The starting design is an antibody Fv directed at the large ribosomal subunit protein uL29c. Its heavy-chain loops sit mainly on the target's N-terminal region and reach its C-terminal end, while the light chain lies alongside, near the N-terminus. All structures and binding outcomes here are computational estimates, and none has been measured.

Target: MSLPKIDEITMLSKSELEDEIFNVKKELFRLRLRRGTKQSFKSHQLKHSKHRLAQLLMIKNRDI

Starting design: VH: QVQLKESGPGLVAPSQSLSITCTVSGFSLSEEPVSWIRQPPGKGLEWLGVITFQGIPYYNSAFLSRLSISKDNSKSQVFLKMNSLQTDDTAIYYCVRLYKQVADVWGAGTTVTVSS VL: DVLMTQTPLSLPVSLGDQASISCRSSQSLLSSFGNTLFEWYLQKPGQSPQLLIYKATNRFSGVPDRFSGSGSGTDFTLKINRVEAEDLGLYYCFQIAHIPHTFGGGTKLEIK

Folding the sequences together gives this model.
């Protein structure tokens, strides 16, 4: 799954944004658990998921 | 039963401003973006802009200097304002819901004629 | 801006014919979530455009199964298996992947 573009995030429904944040948080928890138990994982997946979450939270927190 | 209904002035003189109100029902403006699209007589469709569920507008660059989109969530209304109208701004103006990145429900449109 | 090129501009048919309309975008319409943000509309005289196909291949609710959409990336096709009188009108393609969102020039489906 690639990093979402800002244009794509800004056009989302509120529910879509919230669902994606939840899914990325769940994936981050899964990846952190695998690292903590020394199970196999790809380190770029952790970095990628952190970056995606940061983008989504930035958009969620924009209010007017 | 999602509906959008545009209400505009009908006839506007050149160089004046256009204001159109889109009243929505069956969904919340705090949850879904709304786009504005127009269609000049006998011509194709032209996207003007969108307002996000958070209230942030994005515009077609061709109209950026004279177009303003805003909303009032509590009144279920989206507003379009366009300054410096010319005769080629004559068109049917539509508001359109974006639901899960699909432009799924259109208003019936309101005709705006720019004429002396 | 993403240019949407529809062909043909006019498509004369007999009822019962298969019809095919093409739309090509100047940029990929694939989102980072794996969706193709591309739609087909039919506009009948005096009416608002009505959604036929969303995300390139999905029929909208209430759209007959004689309509199908195909394609991905930049090259898209709408097919109507057996044209009926109610299918006549103007067809538009539309992309919502890039700001500004842009339409094709339209295809008029009409009787020979």
């Amino acid at each position: 799954m690639s990093l979402p573009k800002i244009d794509e995030i800004t056009m989302l429904s509120k529910s879509e944004l919230e669902d994606e944040i939840f899914n990325v948080k769940k994936e981050l928890f899964r990846l952190r658990l695998r690292r903590g138990t020394k199970q196999s994982f790809k380190s770029h997946q952790l970095k990628h998921s952190k970056h995606r979450l940061a983008q989504l939270l930035m958009i969620k927190n924009r209010d007017i | 039963q999602v509906q959008l209904k545009e209400s505009g002035p009908g006839l506007v003189a050149p160089s004046q401003s256009l204001s159109i109100t889109c009243t929505v029902s069956g969904f919340s403006l705090s949850e879904e973006p709304v786009s504005w699209i127009r269609q000049p007589p006998g011509k194709g469709l032209e996207w003007l802009g969108v307002i996000t569920f958070q209230g942030i507008p994005y515009y077609n660059s061709a109209f950026l200097s004279r177009l303003s989109i805003s909303k009032d969530n509590s009144k279920s209304q989206v507003f379009l304002k366009m300054n410096s109208l010319q005769t080629d701004d004559t068109a049917i103006y539509y508001c359109v819901r974006l639901y899960k990145q699909v432009a799924d429900v259109w208003g019936a449109g309101t005709t705006v004629t720019v004429s002396s | 801006d993403v240019l949407m090129t529809q062909t043909p501009l006019s498509l004369p048919v007999s009822l019962g014919d298969q019809a095919s309309i093409s739309c090509r975008s100047s940029q990929s319409l694939l989102s980072s979530f794996g969706n193709t943000l591309f739609e087909w509309y039919l506009q009948k005289p005096g009416q608002s455009p009505q959604l036929l196909i969303y995300k390139a291949t999905n029929r909208f609710s209430g759209v007959p199964d004689r309509f199908s959409g195909s394609g991905s990336g930049t090259d898209f096709t709408l097919k109507i298996n057996r044209v009926e009188a109610e299918d006549l009108g103007l067809y538009y393609c539309f992309q919502i992947a890039h700001i500004p969102h842009t339409f094709g020039g339209g295809t008029k489906l009409e009787i020979k």

Antibody residues carry H: or L: and are numbered sequentially along each chain; target residues have no prefix. CDR-H1 and CDR-H3 meet the stretch from Leu12 to Glu16, and CDR-H2 spans Thr10 to Leu17 and Ile59 to Arg62. CDR-L1 covers Ser2, Pro4, Glu8 and Glu20, and CDR-L3 touches Asp7. Each mutant is made from, and compared with, the working design, the best so far.

H:F53N with H:K100A leaves the predicted chance of binding about the same. H:Phe53 rests on Ser13, Lys14 and Leu17, whereas the smaller asparagine only grazes the target. H:Ala100 still touches Glu16, but the backbone hydrogen bond to Ser13 goes. New CDR-H2 packing on Thr10, Met11 and Ile59 may compensate.

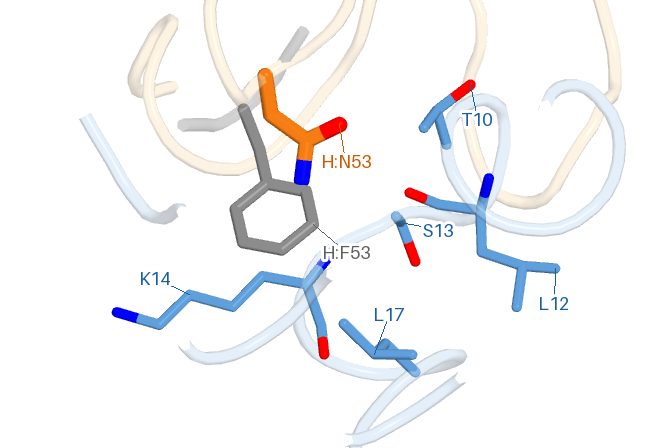
H:F53N beside Thr10, Leu12, Ser13, Lys14 and Leu17, with the old side chain gray, the new one orange and the target blue. Each close-up shows one of several predicted models, with close polar atoms joined by dashes; the discussion ignores those that don't recur across predictions.

H:P33D, L:S31I and L:S32D together make binding far less likely, by the model. L:Ser32 hydrogen-bonds to Glu8 through both backbone and side chain. Aspartate loses those bonds and puts a negative charge beside Glu8, a plausible penalty despite a new salt bridge to Arg52 and a hydrogen bond to His48. H:Asp33 also gives up proline's packing on Leu12, while L:Ile31 stays against Glu8.

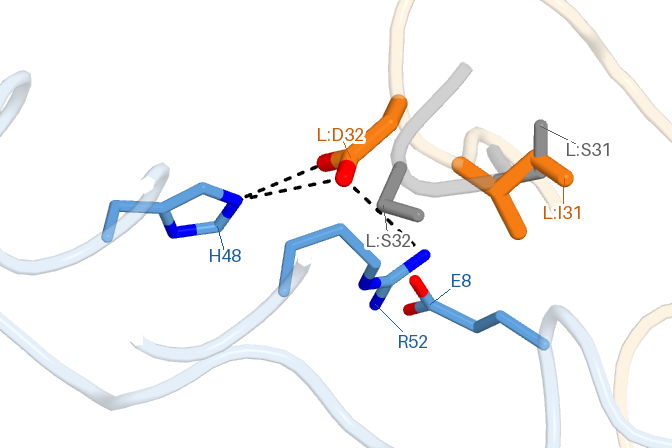
L:S32D and L:S31I near Glu8, His48 and Arg52, with the old binder laid onto the new pose.

With H:K100Y and L:I99N, the model sees no real change. H:Tyr100 keeps the backbone bond to Ser13 and extends lysine's packing on Glu16 to Ser13 and Ser15. L:Asn99 touches Asp7 as isoleucine does. As with alanine, the positive charge at H:100 seems dispensable.

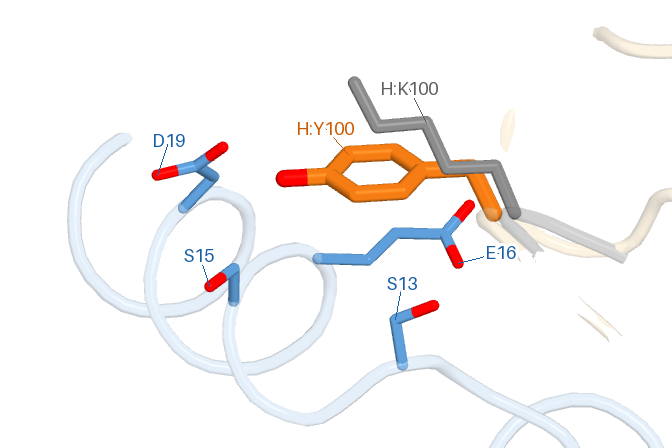
H:K100Y beside Ser13, Ser15, Glu16 and Asp19.

The mutant carrying H:E32K and H:I56L is modelled as about equally likely to bind. The lysine drops glutamate's hydrogen bond to Ser13, while H:Leu56 keeps the packing on Arg62 and adds Ile64.

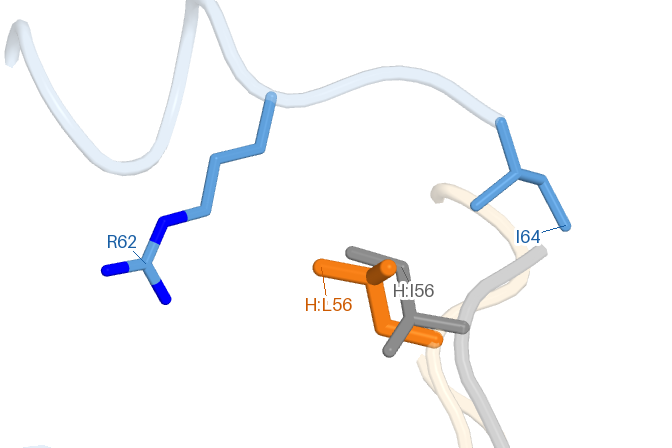
H:I56L next to Arg62 and Ile64.

H:P33N plus H:Q101S makes little difference to the prediction. Both original residues lean on Leu12, and neither replacement does so firmly. H:Asn33 instead hydrogen-bonds to the Met11 backbone, which may offset the lost packing.

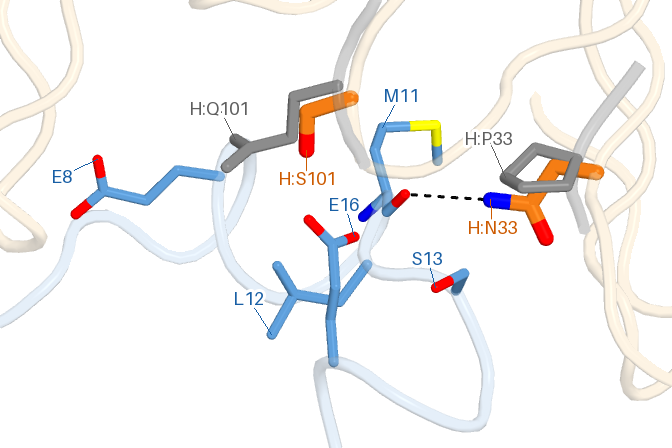
H:Q101S and H:P33N around Glu8, Met11, Leu12, Ser13 and Glu16.

Combining H:S30A, H:V50I and L:I99L leaves the computed prospects level. H:30 hardly reaches Lys14 as either residue, H:Ile50 covers Met11 as valine does, and L:Leu99 adds Met11 to its Asp7 contact. Against that small gain, two hydrogen bonds to Ser13 disappear.

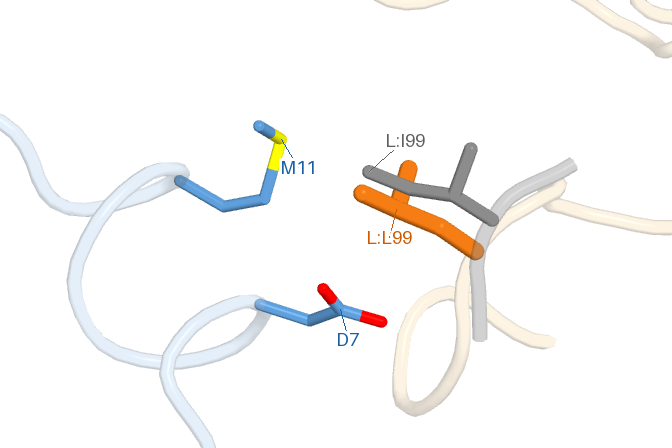
L:I99L against Asp7 and Met11.

H:Y58R and L:F33Y give a mutant about as likely to bind, by the model. H:Arg58 trades tyrosine's packing on Thr10 and Met11 for a salt bridge to Asp7. L:Tyr33 keeps an aromatic ring against Pro4 and Glu20 and also reaches Leu12.

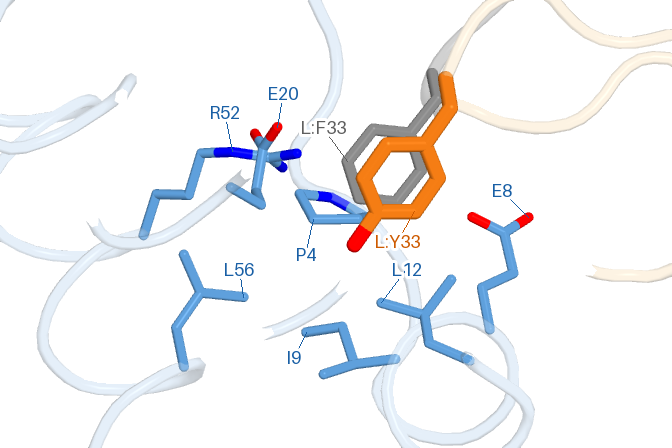
L:F33Y among Pro4, Glu8, Ile9, Leu12, Glu20, Arg52 and Leu56.

For H:Y58L with H:Q101F, the prediction holds steady. H:Leu58 retains Met11 but lets go of Thr10, and H:Phe101 spreads from Leu12 onto Glu8 and Met11. The extra hydrophobic contact comes with the loss of two hydrogen bonds to Ser13.

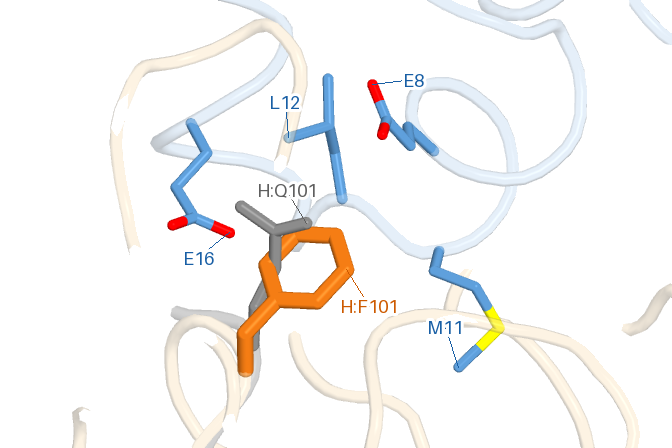
H:Q101F near Glu8, Met11, Leu12 and Glu16.

H:P33N, H:V50L and H:T52S make binding neither more nor less likely in the model. Asparagine now bonds to the backbone of both Met11 and Leu12. However, H:Leu50 and H:Ser52 lose the grip that the β-branched valine and threonine have on Met11 and Thr10, so the effects may cancel.

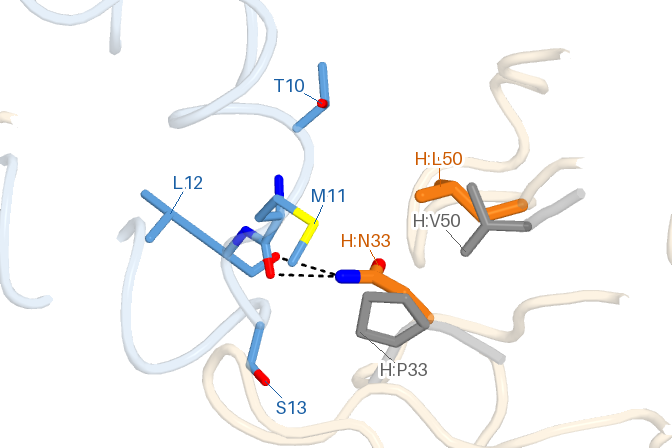
H:P33N and H:V50L along Thr10, Met11, Leu12 and Ser13.

H:F53W, H:Y99I and L:F33I yield a mutant that the model finds less likely to bind. Tryptophan covers the same residues as H:Phe53, and H:99 is peripheral either way. The clearest local loss is at L:33, where isoleucine fails to reproduce the ring's packing on Pro4 and Glu20. Two hydrogen bonds to Ser13 also go, though that happens in neutral mutants too.

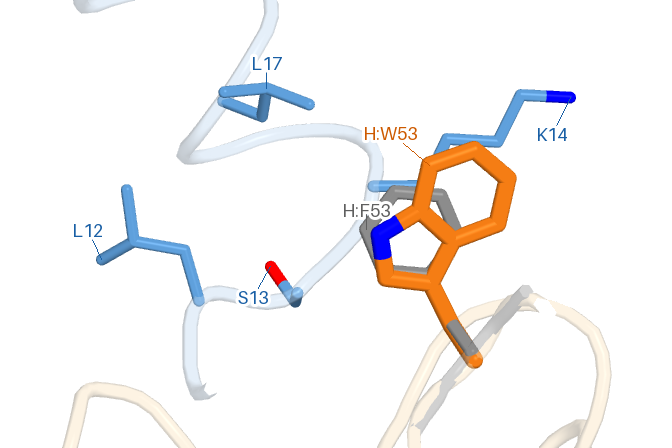
H:F53W over Leu12, Ser13, Lys14 and Leu17.

With H:S30T and H:P33H, the design is more likely to bind, by the model. H:Thr30, like serine, only brushes Lys14. Proline has no hydrogen-bond donor, whereas H:His33 bonds to the backbone of Thr10, Met11 and Leu12 and packs on Met11. Histidine is thus the likelier contributor, perhaps because it adds packing to the backbone bonding that asparagine offers. Both mutations enter the working design.

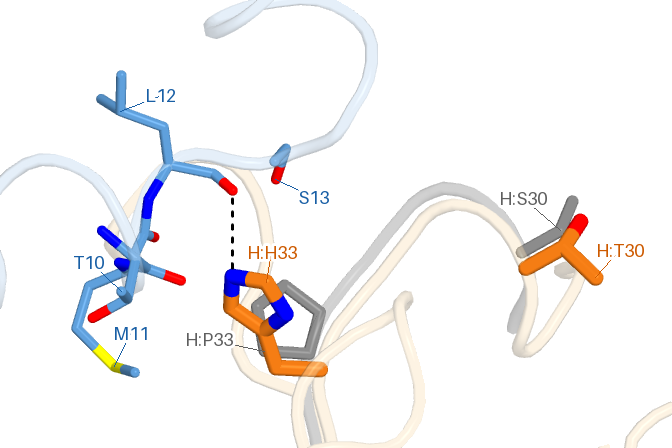
H:P33H and H:S30T with Thr10, Met11, Leu12 and Ser13.

H:E31Q with L:S32L lowers the modelled likelihood of binding. H:Gln31 preserves the backbone-to-backbone bond with Lys14. L:Leu32 adds packing on Leu3 and keeps its backbone bond to Glu8, but lacks the hydroxyl for the second bond. Together with the aspartate result, this suggests that Glu8 favors a small hydrogen-bond donor here.

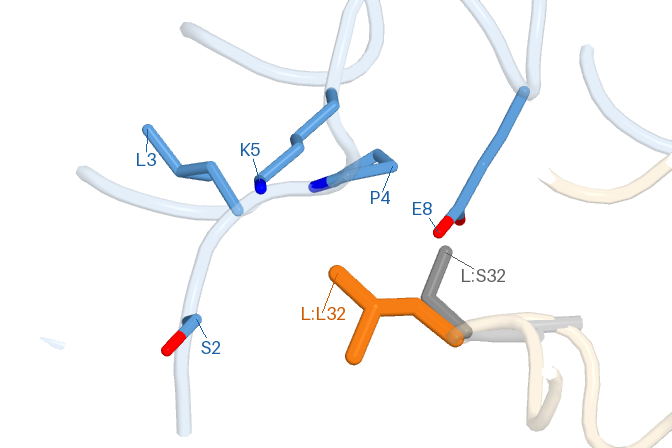
L:S32L beside Ser2, Leu3, Pro4, Lys5 and Glu8.

The H:Q101S and L:I99F mutant is predicted to be less likely to bind. H:101 makes only glancing contact before and after. L:Phe99 adds Thr10 packing and a backbone bond to Asp7, so the local contacts do not explain the drop. Elsewhere, H:Tyr58 leaves Met11 and L:Phe33 leaves Ile9, possibly because the bulky ring shifts the fit.

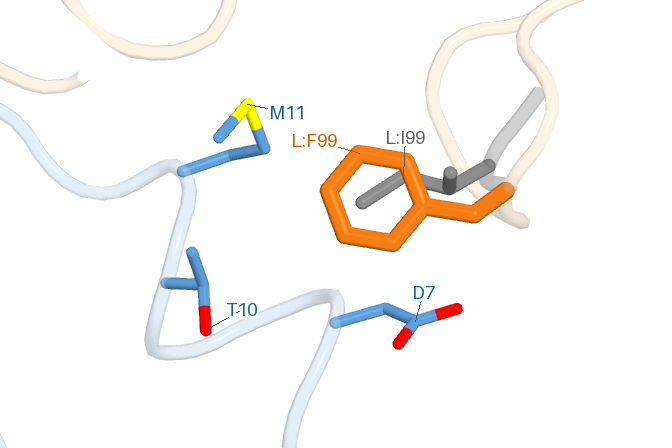
L:I99F against Asp7, Thr10 and Met11.

After L:S31Y and L:F33H, binding is less likely, by the model. L:Tyr31 gains backbone bonds to Asp7, Glu8 and Ile9, where serine scarcely reaches the target. But L:His33 exchanges phenylalanine's broad packing on Pro4, Glu8, Ile9, Leu12 and Glu20 for a hydrogen bond to Glu20, and L:Ser32 loses its backbone bond to Glu8. A polar ring probably suits this partly hydrophobic patch poorly.

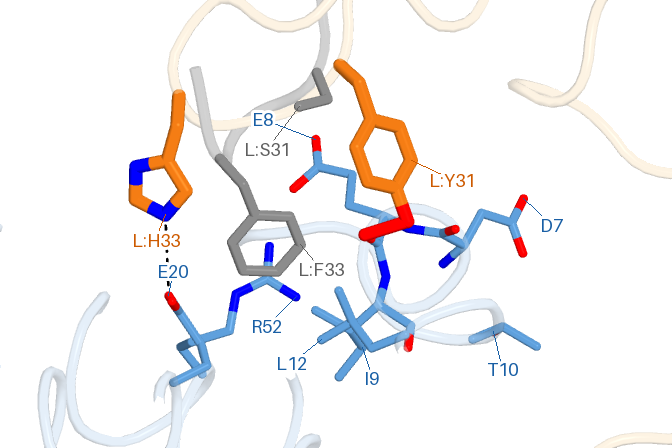
L:F33H and L:S31Y among Asp7, Glu8, Ile9, Thr10, Leu12, Glu20 and Arg52.

H:H33P, H:Q101R and L:I99V together leave the prediction roughly unchanged. Restoring proline removes histidine's backbone bonds, and L:Val99 no longer reaches Met11. H:Arg101, unlike the loosely placed glutamine, packs on Leu12 and forms a salt bridge with Glu16, which may make up the difference. The working design keeps H:His33.

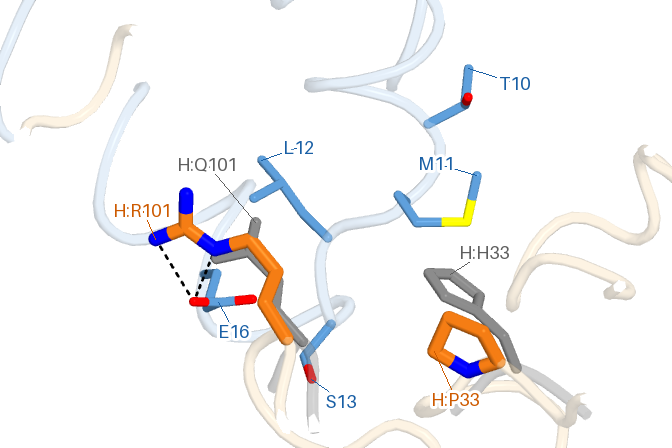
H:H33P and H:Q101R near Thr10, Met11, Leu12, Ser13 and Glu16.

H:F53Y, H:V102T and L:N35K make the design more likely to bind, by the model. H:Tyr53 retains the packing on Ser13 and Lys14 and adds a hydrogen bond to Asp63, bridging two parts of the target. H:Tyr58 also gains a hydrogen bond to Thr10. Neither H:102 nor L:35 contacts the target consistently before or after, so the new hydroxyl is the simplest explanation, though indirect effects remain possible. All three mutations are carried forward.

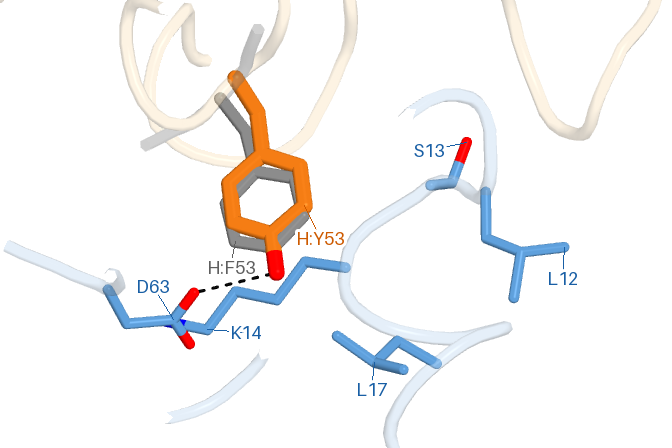
H:F53Y beside Leu12, Ser13, Lys14, Leu17 and Asp63.

The best design overall carries H:S30T, H:P33H, H:F53Y, H:V102T and L:N35K. It is predicted to be more likely to bind than the start, with moderate confidence in the modelled interface.

Final design: VH: QVQLKESGPGLVAPSQSLSITCTVSGFSLTEEHVSWIRQPPGKGLEWLGVITYQGIPYYNSAFLSRLSISKDNSKSQVFLKMNSLQTDDTAIYYCVRLYKQTADVWGAGTTVTVSS VL: DVLMTQTPLSLPVSLGDQASISCRSSQSLLSSFGKTLFEWYLQKPGQSPQLLIYKATNRFSGVPDRFSGSGSGTDFTLKINRVEAEDLGLYYCFQIAHIPHTFGGGTKLEIK

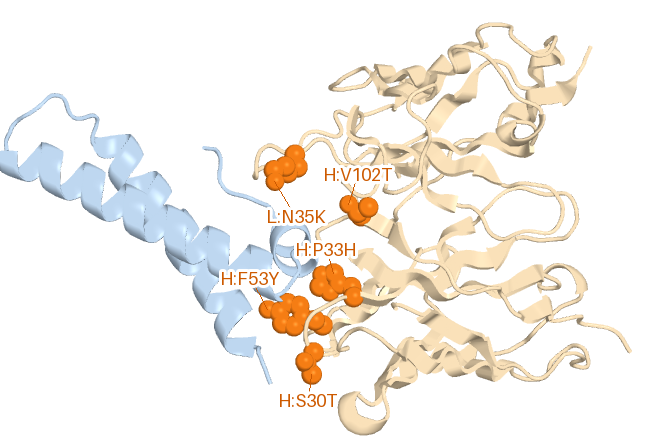
The final complex, with the target pale blue, the binder pale orange and side chains that differ from the start as orange spheres.

Every mutation is tested alongside others, so preferences at single positions are inferences. The predictions favor a heavy chain that hydrogen-bonds to the exposed backbone from Thr10 to Lys14, with histidine at H:33, and a tyrosine at H:53 that reaches Asp63. H:Val50 and H:Tyr58 supply packing on Met11, and H:Gln54 bonds to the C-terminal end. On the light chain, the predictions favor serine at L:32 for Glu8 and phenylalanine or tyrosine at L:33 for the patch around Pro4 and Leu12. H:100 tolerates varied side chains, and L:99 accepts medium-sized ones. The changes to avoid are a negative charge or loss of the hydroxyl at L:32, isoleucine or histidine at L:33, and possibly a bulky ring at L:99.